# Side-chain replacements in an antibody Fv against a Paenibacillus carrier domain

The target is a carrier domain-containing protein from Paenibacillus, and the sequence used may be a single domain of it. The site is a mostly helical surface of hydrophobic and acidic side chains.

Target sequence: MDESAVKETVIRSLEDVLEKKIPSIEECNLINEGLDSFKLLNLLVLLEEELNFEFEDHDLAPENFTTLAAFMNMLSKYNVDTS

Starting Fv: VH: EVQLQESGPSLVKPSQTLSLTCSVTGDSIHGYGISWIRKFPGNKLEYMGYIFGEFLPDYHPSLKSRISITRDTSKNQYYLQLNSVTTEDTATYYCASVILRVWGAGTTVTVSS VL: DIVLTQSPATLSVTPGDSVSLSCRASQSVKKYVHWYQQKSHESPRLLIKYKNQAVSGIPSRFSGSGSGTDFTLSINSVETEDFGMYFCQQVYEDPLTFGGGTKLEIK

This is the structural model for those sequences.
Amino acid sequence: MDESAVKETVIRSLEDVLEKKIPSIEECNLINEGLDSFKLLNLLVLLEEELNFEFEDHDLAPENFTTLAAFMNMLSKYNVDTS
Amino acid sequence: EVQLQESGPSLVKPSQTLSLTCSVTGDSIHGYGISWIRKFPGNKLEYMGYIFGEFLPDYHPSLKSRISITRDTSKNQYYLQLNSVTTEDTATYYCASVILRVWGAGTTVTVSS
Amino acid sequence: DIVLTQSPATLSVTPGDSVSLSCRASQSVKKYVHWYQQKSHESPRLLIKYKNQAVSGIPSRFSGSGSGTDFTLSINSVETEDFGMYFCQQVYEDPLTFGGGTKLEIK
């Protein structure tokens, strides 16, 4: 899999659900940027479709979604597809 | 594979509290979360709220003053509590995975004197 | 709250007919519409997500289309197992809301 392409997809999806560009996305706290549980829910469903996989329940903890780095680290456990 | 089952009373009196349990089997949703949905007579569906991952519950604004959604992950159970019920709360209640792919069978609750 | 209006309320058809079910939103919900089937005495089943993405395992005779405020679920050549209730749901804005449903019944 192409981690760079996965990261670009995650960033686009984050900016889509947050409805804004986030120049500091590599370093910011996503919760402070407005990522609440409702937006996260939509993000997760969109990513499952775009990356053709299903999240496991034990990975859906808040610490995995606080930063882009934490999110990408959690995704590295999955065999995702960027088609 | 995940299966969900609702349980609780089928009859509740007005002004009382409705308490339902969602039991989870298949052992894979303790971090994933649960939504509660109800279907009224006449087939109208209402999304009541959810508890998701380790986030605080989120509730439909019209129910926020009287609804509580909680969980006990050690029992693989999720709970709905709806206070001060009226006959308008008569419905079939469902629990579902938070992304609504898997639904329980539903439990019908009648609120009547 | 975003109101979803489904029409018709009841659609009577013969197996083999092709049908279209309408869902109209009170404001734009972009692509954020899901469709559910609920047969008698069963729980709802997700058919279509994000207006036109069929869920794995759903028969190819089901398809979705539309955008903005107008959405359609199409069933090409209805089979006897398709009779039941169909609901649309918007997932664009909290609170999540459902349409009032369309009953698909045998003529």

Numbering is sequential along each chain. Binder residues are marked heavy or light, and all others belong to the target. The structures and binding changes are computed for each variant, not measured.

At the start, heavy Phe52 rests on Leu40, Leu41, Leu44 and Leu60, light Tyr50 lies against Val45 and Leu46, and light CDR-L3 meets Phe38. Each mutant is made from, and compared with, the best design so far, called the template.

## Heavy F52L, light V91S and light D94P

This combination is predicted to be neutral, and the template stays. Heavy Leu52 keeps Leu40 but lets go of Leu41, Leu44 and Leu60. Light Ser91 adds a hydrogen bond to Asn42 alongside the existing backbone one, and light Pro94 meets Phe38 as the aspartate did. Gains and losses may cancel.

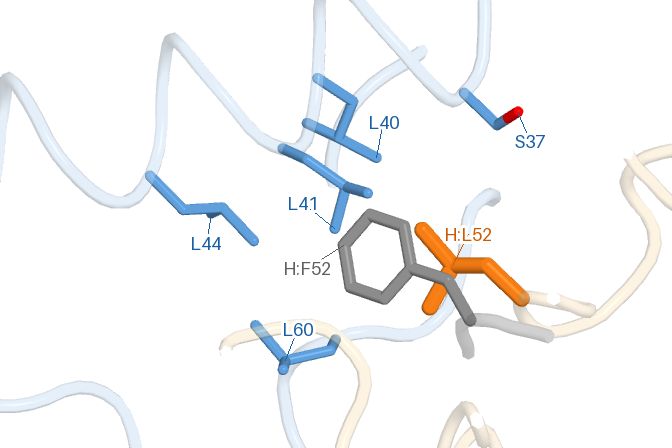
Heavy F52L near Leu40, Leu41, Leu44 and Leu60, with the old side chain gray, the new one orange and the target's residues blue. These views use one predicted model apiece and draw its polar contacts as dashes; the text goes by what most predictions agree on, which may be fewer bonds.

## Heavy I29T, light Y50R and light Y92W

The mutant is predicted to bind worse and cannot be placed reliably on the target. Of the original residues, only light Tyr50 has substantial contact, with Val45 and Leu46. Arginine may suit that hydrophobic surface poorly, but there are no new contacts to judge by.

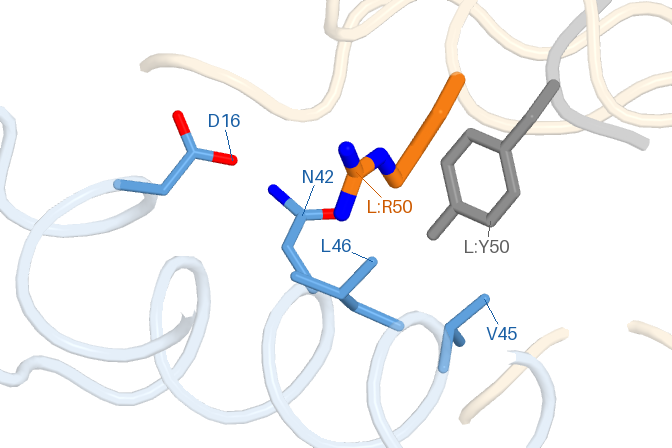
Light Y50R with Asp16, Asn42, Val45 and Leu46.

## Heavy Y32N, F52K and I99L

These replacements are predicted to be strongly deleterious. Heavy Tyr32, Phe52 and Ile99 touch Asp57, the leucine cluster and Val45 respectively in the template, while the mutant's position is uncertain. Putting a charged lysine among leucines is one plausible cost.

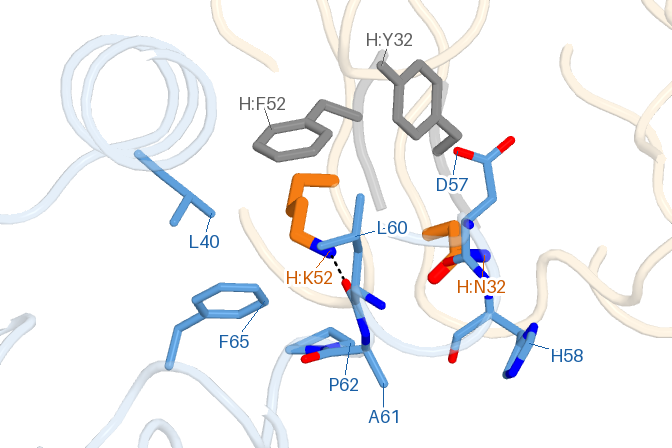
Heavy F52K and Y32N with Leu40, Asp57, His58 and Leu60.

## Heavy Y32W, heavy F52L and light Y92H

This mutant underperforms in silico. Heavy Trp32 extends from Asp57 to His58, and heavy Arg101 gains a salt bridge to the target's Glu54. However, heavy Leu52 again retains only Leu40, and light His92 is as marginal as the tyrosine. The additions may not offset the lost leucine packing.

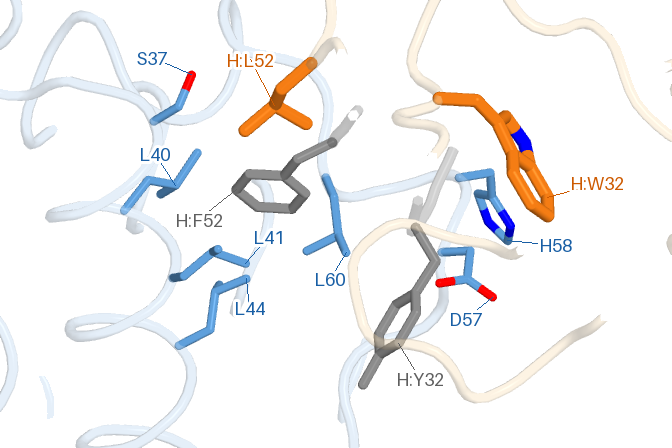
Heavy F52L and Y32W with Leu40, Leu41, Leu44, Asp57 and His58.

## Heavy E54F, heavy F55W and light K30R

The mutant is predicted to bind better and becomes the template. Heavy Phe54 covers His58 as well as Ala61. Heavy Trp55 keeps Ser37, Leu40 and Pro62, and its indole can donate a hydrogen bond, here to the Leu60 backbone.

Where the lysine had no lasting contact, light Arg30 forms salt bridges with Asp16 and Glu19 and bonds to the Asp16 backbone. Light Tyr32 also gains a hydrogen bond to Asp16. Any of the replacements could contribute.

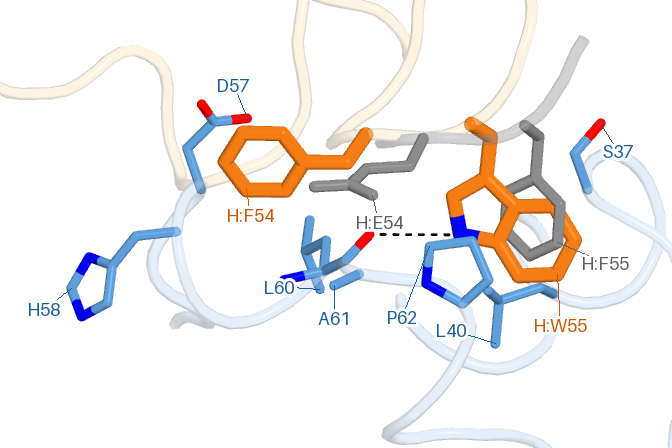
Heavy F55W and E54F with Ser37, Leu40, His58, Leu60, Ala61 and Pro62.

## Heavy H30S, heavy W55F and light V91A

This is a poorer predicted binder. Heavy Ser30 loses the histidine's hydrogen bond to the target's Glu54. Heavy Phe55 trades Pro62 and the Leu60 bond for Ile31 and Asp36. Light Ala91 preserves the backbone bond to Asn42, but light Tyr50 loses its own bond there. The missing hydrogen bonds are a likely cost.

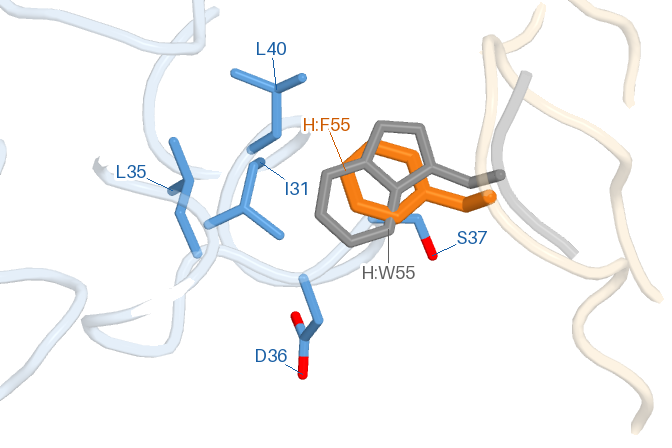
Heavy W55F with Ile31, Asp36, Ser37 and Leu40, the old binder laid onto the new pose.

## Heavy Y32L and light Y50K

Predicted binding is much worse. In this template heavy Tyr32 lies against Leu41, Leu44 and Leu60 and hydrogen-bonds to Glu48, whereas leucine reaches only Asp57. Light Lys50 keeps Val45 and meets Glu49 but gives up Leu46 and the Asn42 bond. The Fv shifts and heavy Phe54 loses His58 and Ala61, suggesting that one or both tyrosines help seat it.

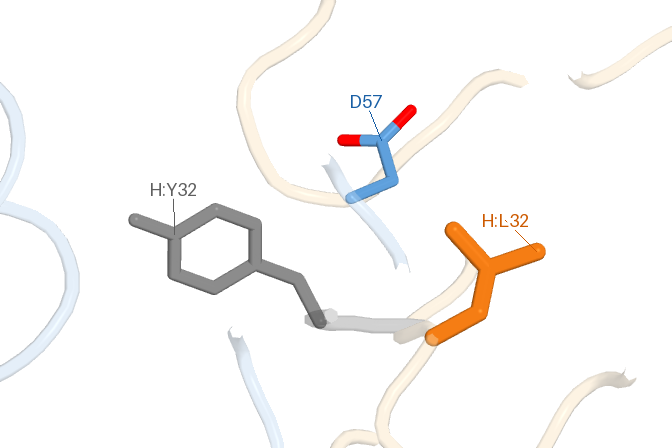
Heavy Y32L beside Asp57, the old binder laid onto the new pose.

## Heavy Y50N, light E93Y and light L96V

The mutant is predicted to bind worse. Heavy Asn50, probably too short, loses the tyrosine's hydrogen bonds to Ser37 and the Phe38 backbone. Light Tyr93 only grazes Phe38, as the glutamate did, and light Val96 maintains the leucine's contact with that ring. Light Arg30 also releases Glu19.

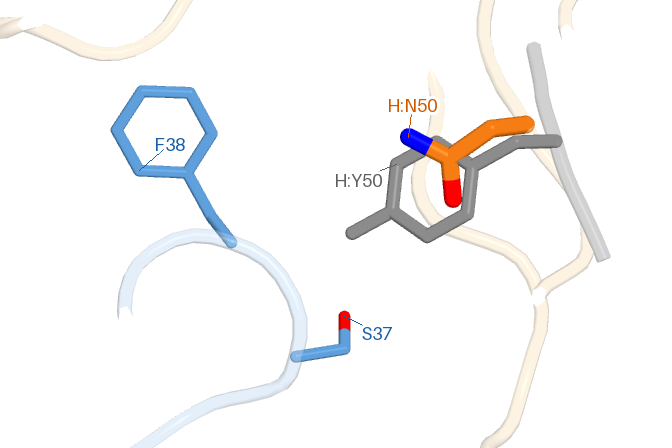
Heavy Y50N with Ser37 and Phe38.

## Light D94P and L96V

The pair strongly outperforms the template in silico and takes its place. Light Pro94 sits against Phe38, which the aspartate hardly reaches in this background. Light Val96 stays on the ring and heavy Tyr50 joins it, although heavy Tyr32 loses some packing. A compact nonpolar lining plausibly suits Phe38. Both replacements appeared earlier in mutants that brought no gain, so their partners seem to matter.

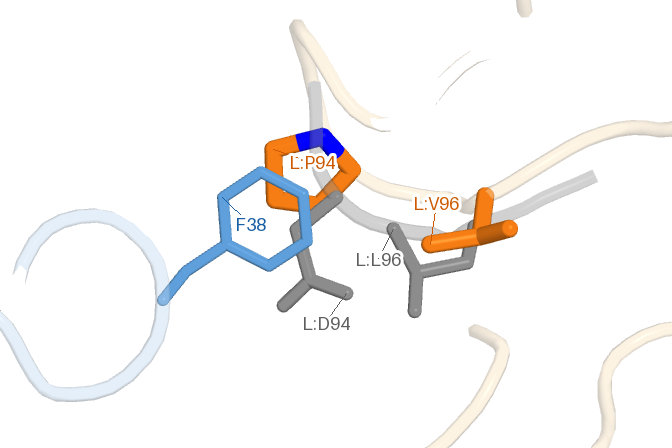
Light L96V and D94P around Phe38.

## Light Y32W and P94I

These replacements are predicted to be highly deleterious. Light Trp32 adds contact with Val17 and Leu46 but forfeits the tyrosine's hydrogen bond to Asp16. Light Tyr50 loses Asn42 and light Lys31 loses Leu46, perhaps crowded by the larger ring. Light Ile94 still meets Phe38, though it lacks proline's backbone restraint.

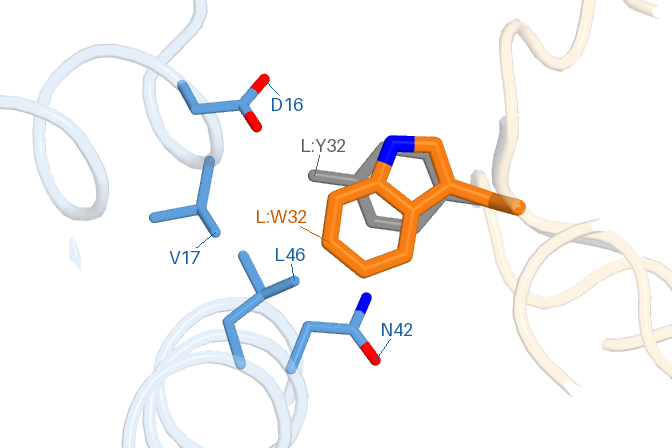
Light Y32W with Asp16, Val17, Asn42 and Leu46.

## Heavy F52I, light Y32H and light Q53Y

The result is a much poorer predicted binder. Heavy Ile52 retains the leucine cluster except for Leu41. Light His32 loses the Asp16 bond and only brushes Asn42, and light Tyr53 drops the glutamine's faint contacts. Heavy CDR-H2 gains contacts, including a backbone bond to Leu60, but these apparently do not compensate.

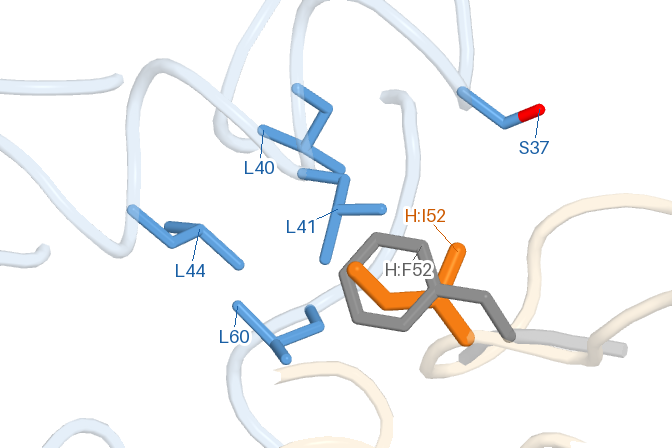
Heavy F52I with Leu40, Leu41, Leu44 and Leu60.

## Heavy W55L and light V91M

This mutant is predicted to bind far worse. Heavy Leu55 keeps Ser37 and Pro62 but leaves Leu40, Leu60, Ala61 and Phe65 uncovered. Light Met91 retains the Asn42 backbone bond and reaches Leu41, while the Fv moves and heavy Phe52 loses Leu41 and Leu44. Either the smaller heavy side chain or the longer light one could unsettle the fit.

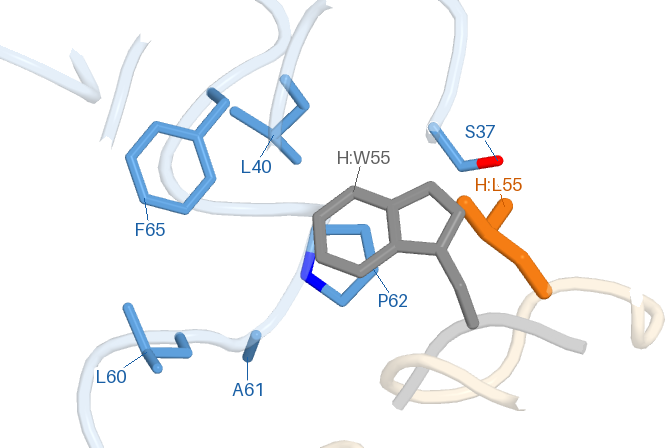
Heavy W55L with Ser37, Leu40, Leu60, Ala61, Pro62 and Phe65.

## Heavy F52R and light Y50H

The pair underperforms by a wide margin in silico. Heavy Arg52 only skims the surface that phenylalanine covered, consistent with leucines being poor partners for a charge. Light His50 holds Val45 and Leu46 but loses Asn42, and heavy Tyr50 comes away from Phe38.

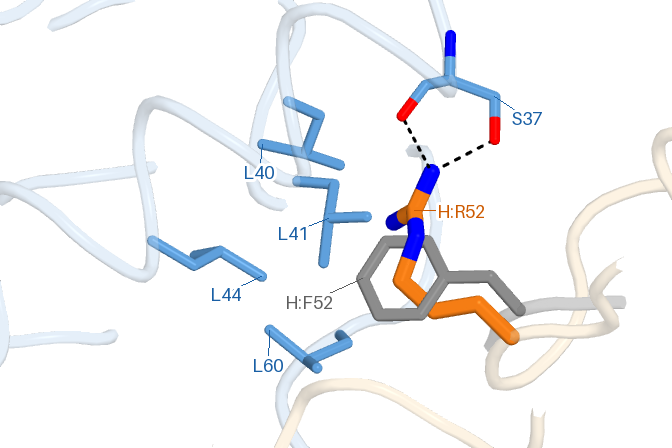
Heavy F52R with Ser37, Leu40, Leu41, Leu44 and Leu60.

## Heavy V98L and light Y50E

These replacements are predicted to be deleterious. Heavy Leu98 meets Leu41 just as valine does. Light Glu50 has only slight contact with Asn42, Val45 and Leu46, and light Lys31 loses Leu46. A carboxylate is probably a poor substitute for a ring on this hydrophobic part of an acidic target.

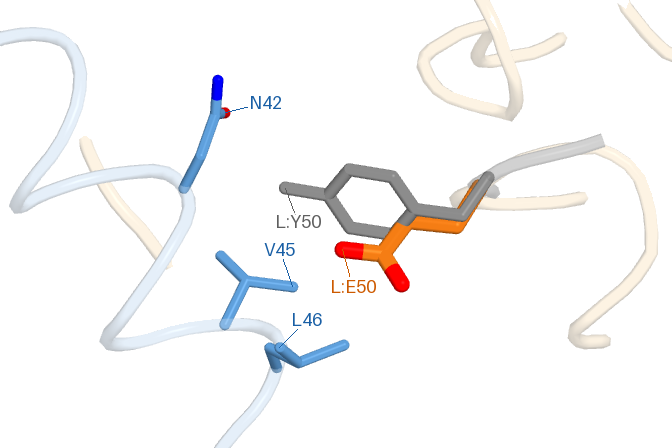
Light Y50E with Asn42, Val45 and Leu46.

## Heavy I99V and light R30H

The mutant is predicted to bind much worse. Heavy Val99 preserves the contact with Val45, but light His30 keeps none of the arginine's interactions with Asp16 and Glu19. Histidine is shorter and mostly uncharged, making the lost salt bridges the likelier cause.

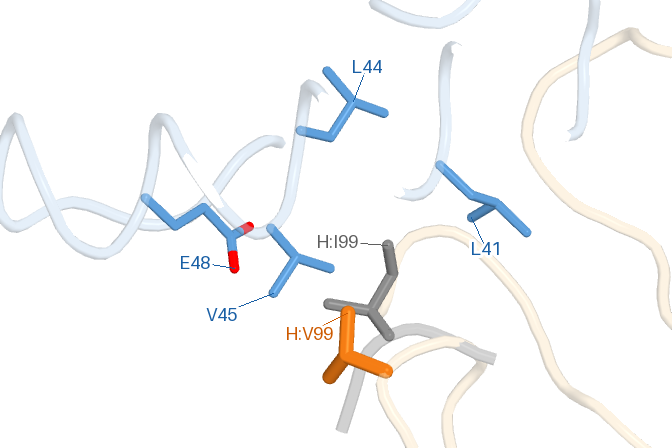
Heavy I99V with Leu41, Leu44, Val45 and Glu48.

## Heavy F52L, heavy I99K and light Y92R

This combination is a better predicted binder and becomes the template. Heavy Lys99 keeps Val45 and adds a salt bridge to Glu48. Light Arg92 turns the tyrosine's hydrogen bond with Glu19 into a salt bridge. Heavy Leu52 covers Ser37, Leu40 and Leu41, while heavy Tyr32 picks up the Leu44 it vacates. Given the earlier F52L mutants, the leucine may simply be tolerated while the charges supply the gain.

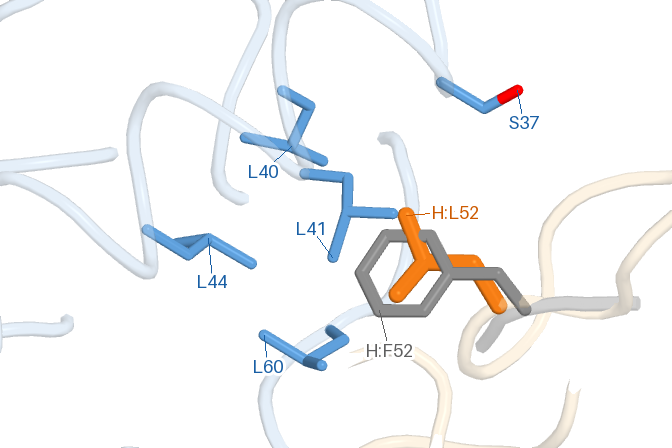
Heavy F52L with Ser37, Leu40, Leu41, Leu44 and Leu60.

## Light R30K, Y32N and Y50A

Predicted binding becomes far worse. None of the new side chains holds on to the target, so their predecessors' contacts with Asp16, Glu19, Asn42, Val45 and Leu46 disappear. Light Lys31 also loses its Asp16 salt bridge. Lysine is again idle at light position 30, suggesting that charge alone is insufficient there.

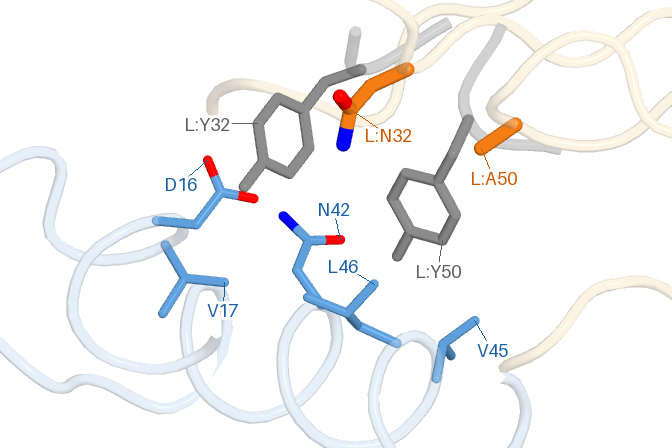
Light Y50A and Y32N with Asp16, Asn42, Val45 and Leu46.

## Heavy K99R, light Y32G and light R92K

This mutant underperforms heavily in silico. Heavy Arg99 bridges Glu48 and Asp57 and bonds to the backbone of the target's Phe55, but exchanges Val45 for Leu41 as the Fv shifts. Light Gly32 loses Asp16 and Asn42, light Lys92 loses Glu19, and heavy Tyr32 leaves Leu44 and Leu60. The new interactions apparently cannot make up for these losses.

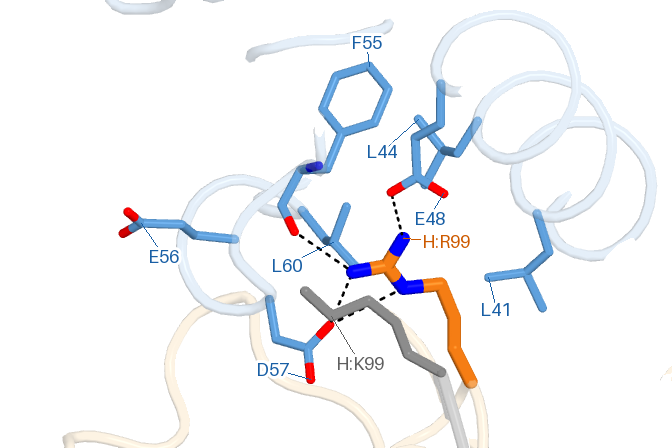
Heavy K99R with the target's Leu41, Glu48, Phe55 and Asp57, the old binder laid onto the new pose.

## The best design and what the target favors

The best design carries heavy F52L, E54F, F55W and I99K with light K30R, Y92R, D94P and L96V. It is predicted to bind far better than the starting Fv, with a confidently modelled interface.

Final Fv: VH: EVQLQESGPSLVKPSQTLSLTCSVTGDSIHGYGISWIRKFPGNKLEYMGYILGFWLPDYHPSLKSRISITRDTSKNQYYLQLNSVTTEDTATYYCASVKLRVWGAGTTVTVSS VL: DIVLTQSPATLSVTPGDSVSLSCRASQSVRKYVHWYQQKSHESPRLLIKYKNQAVSGIPSRFSGSGSGTDFTLSINSVETEDFGMYFCQQVREPPVTFGGGTKLEIK

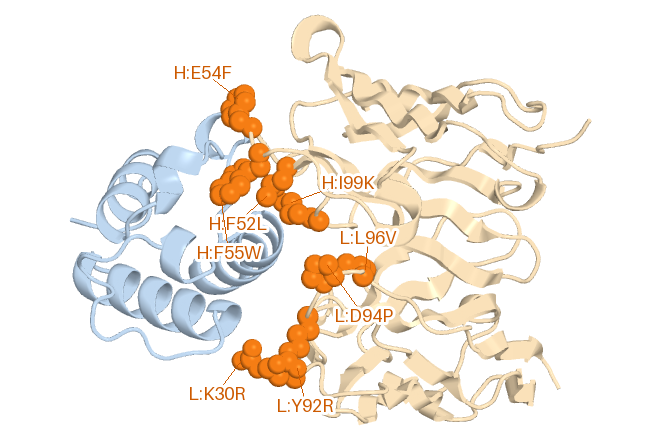
The final complex, with the target pale blue, the binder pale orange and side chains that differ from the start as orange spheres.

Every mutant combines replacements, so individual preferences are inferences. Over the hydrophobic center, the predictions favor nonpolar cover: leucine or phenylalanine at heavy 52 on Leu40 and Leu41, phenylalanine at heavy 54 on His58 and Ala61, and tryptophan at heavy 55 reaching Pro62 and the Leu60 backbone. Proline and valine at light 94 and 96 suit Phe38.

Around the acidic rim, they favor long basic side chains: arginine at light 30 for Asp16 and Glu19, arginine at light 92 for Glu19, and lysine at heavy 99 for Glu48. Tyrosines at positions 32 and 50 of both chains combine packing with hydrogen bonds, the heavy pair to Glu48 and Ser37 and the light pair to Asp16 and Asn42.

The predictions disfavor replacing any of these tyrosines, putting a positive charge at heavy 52, shrinking heavy Trp55, or exchanging light Arg30 for histidine or lysine.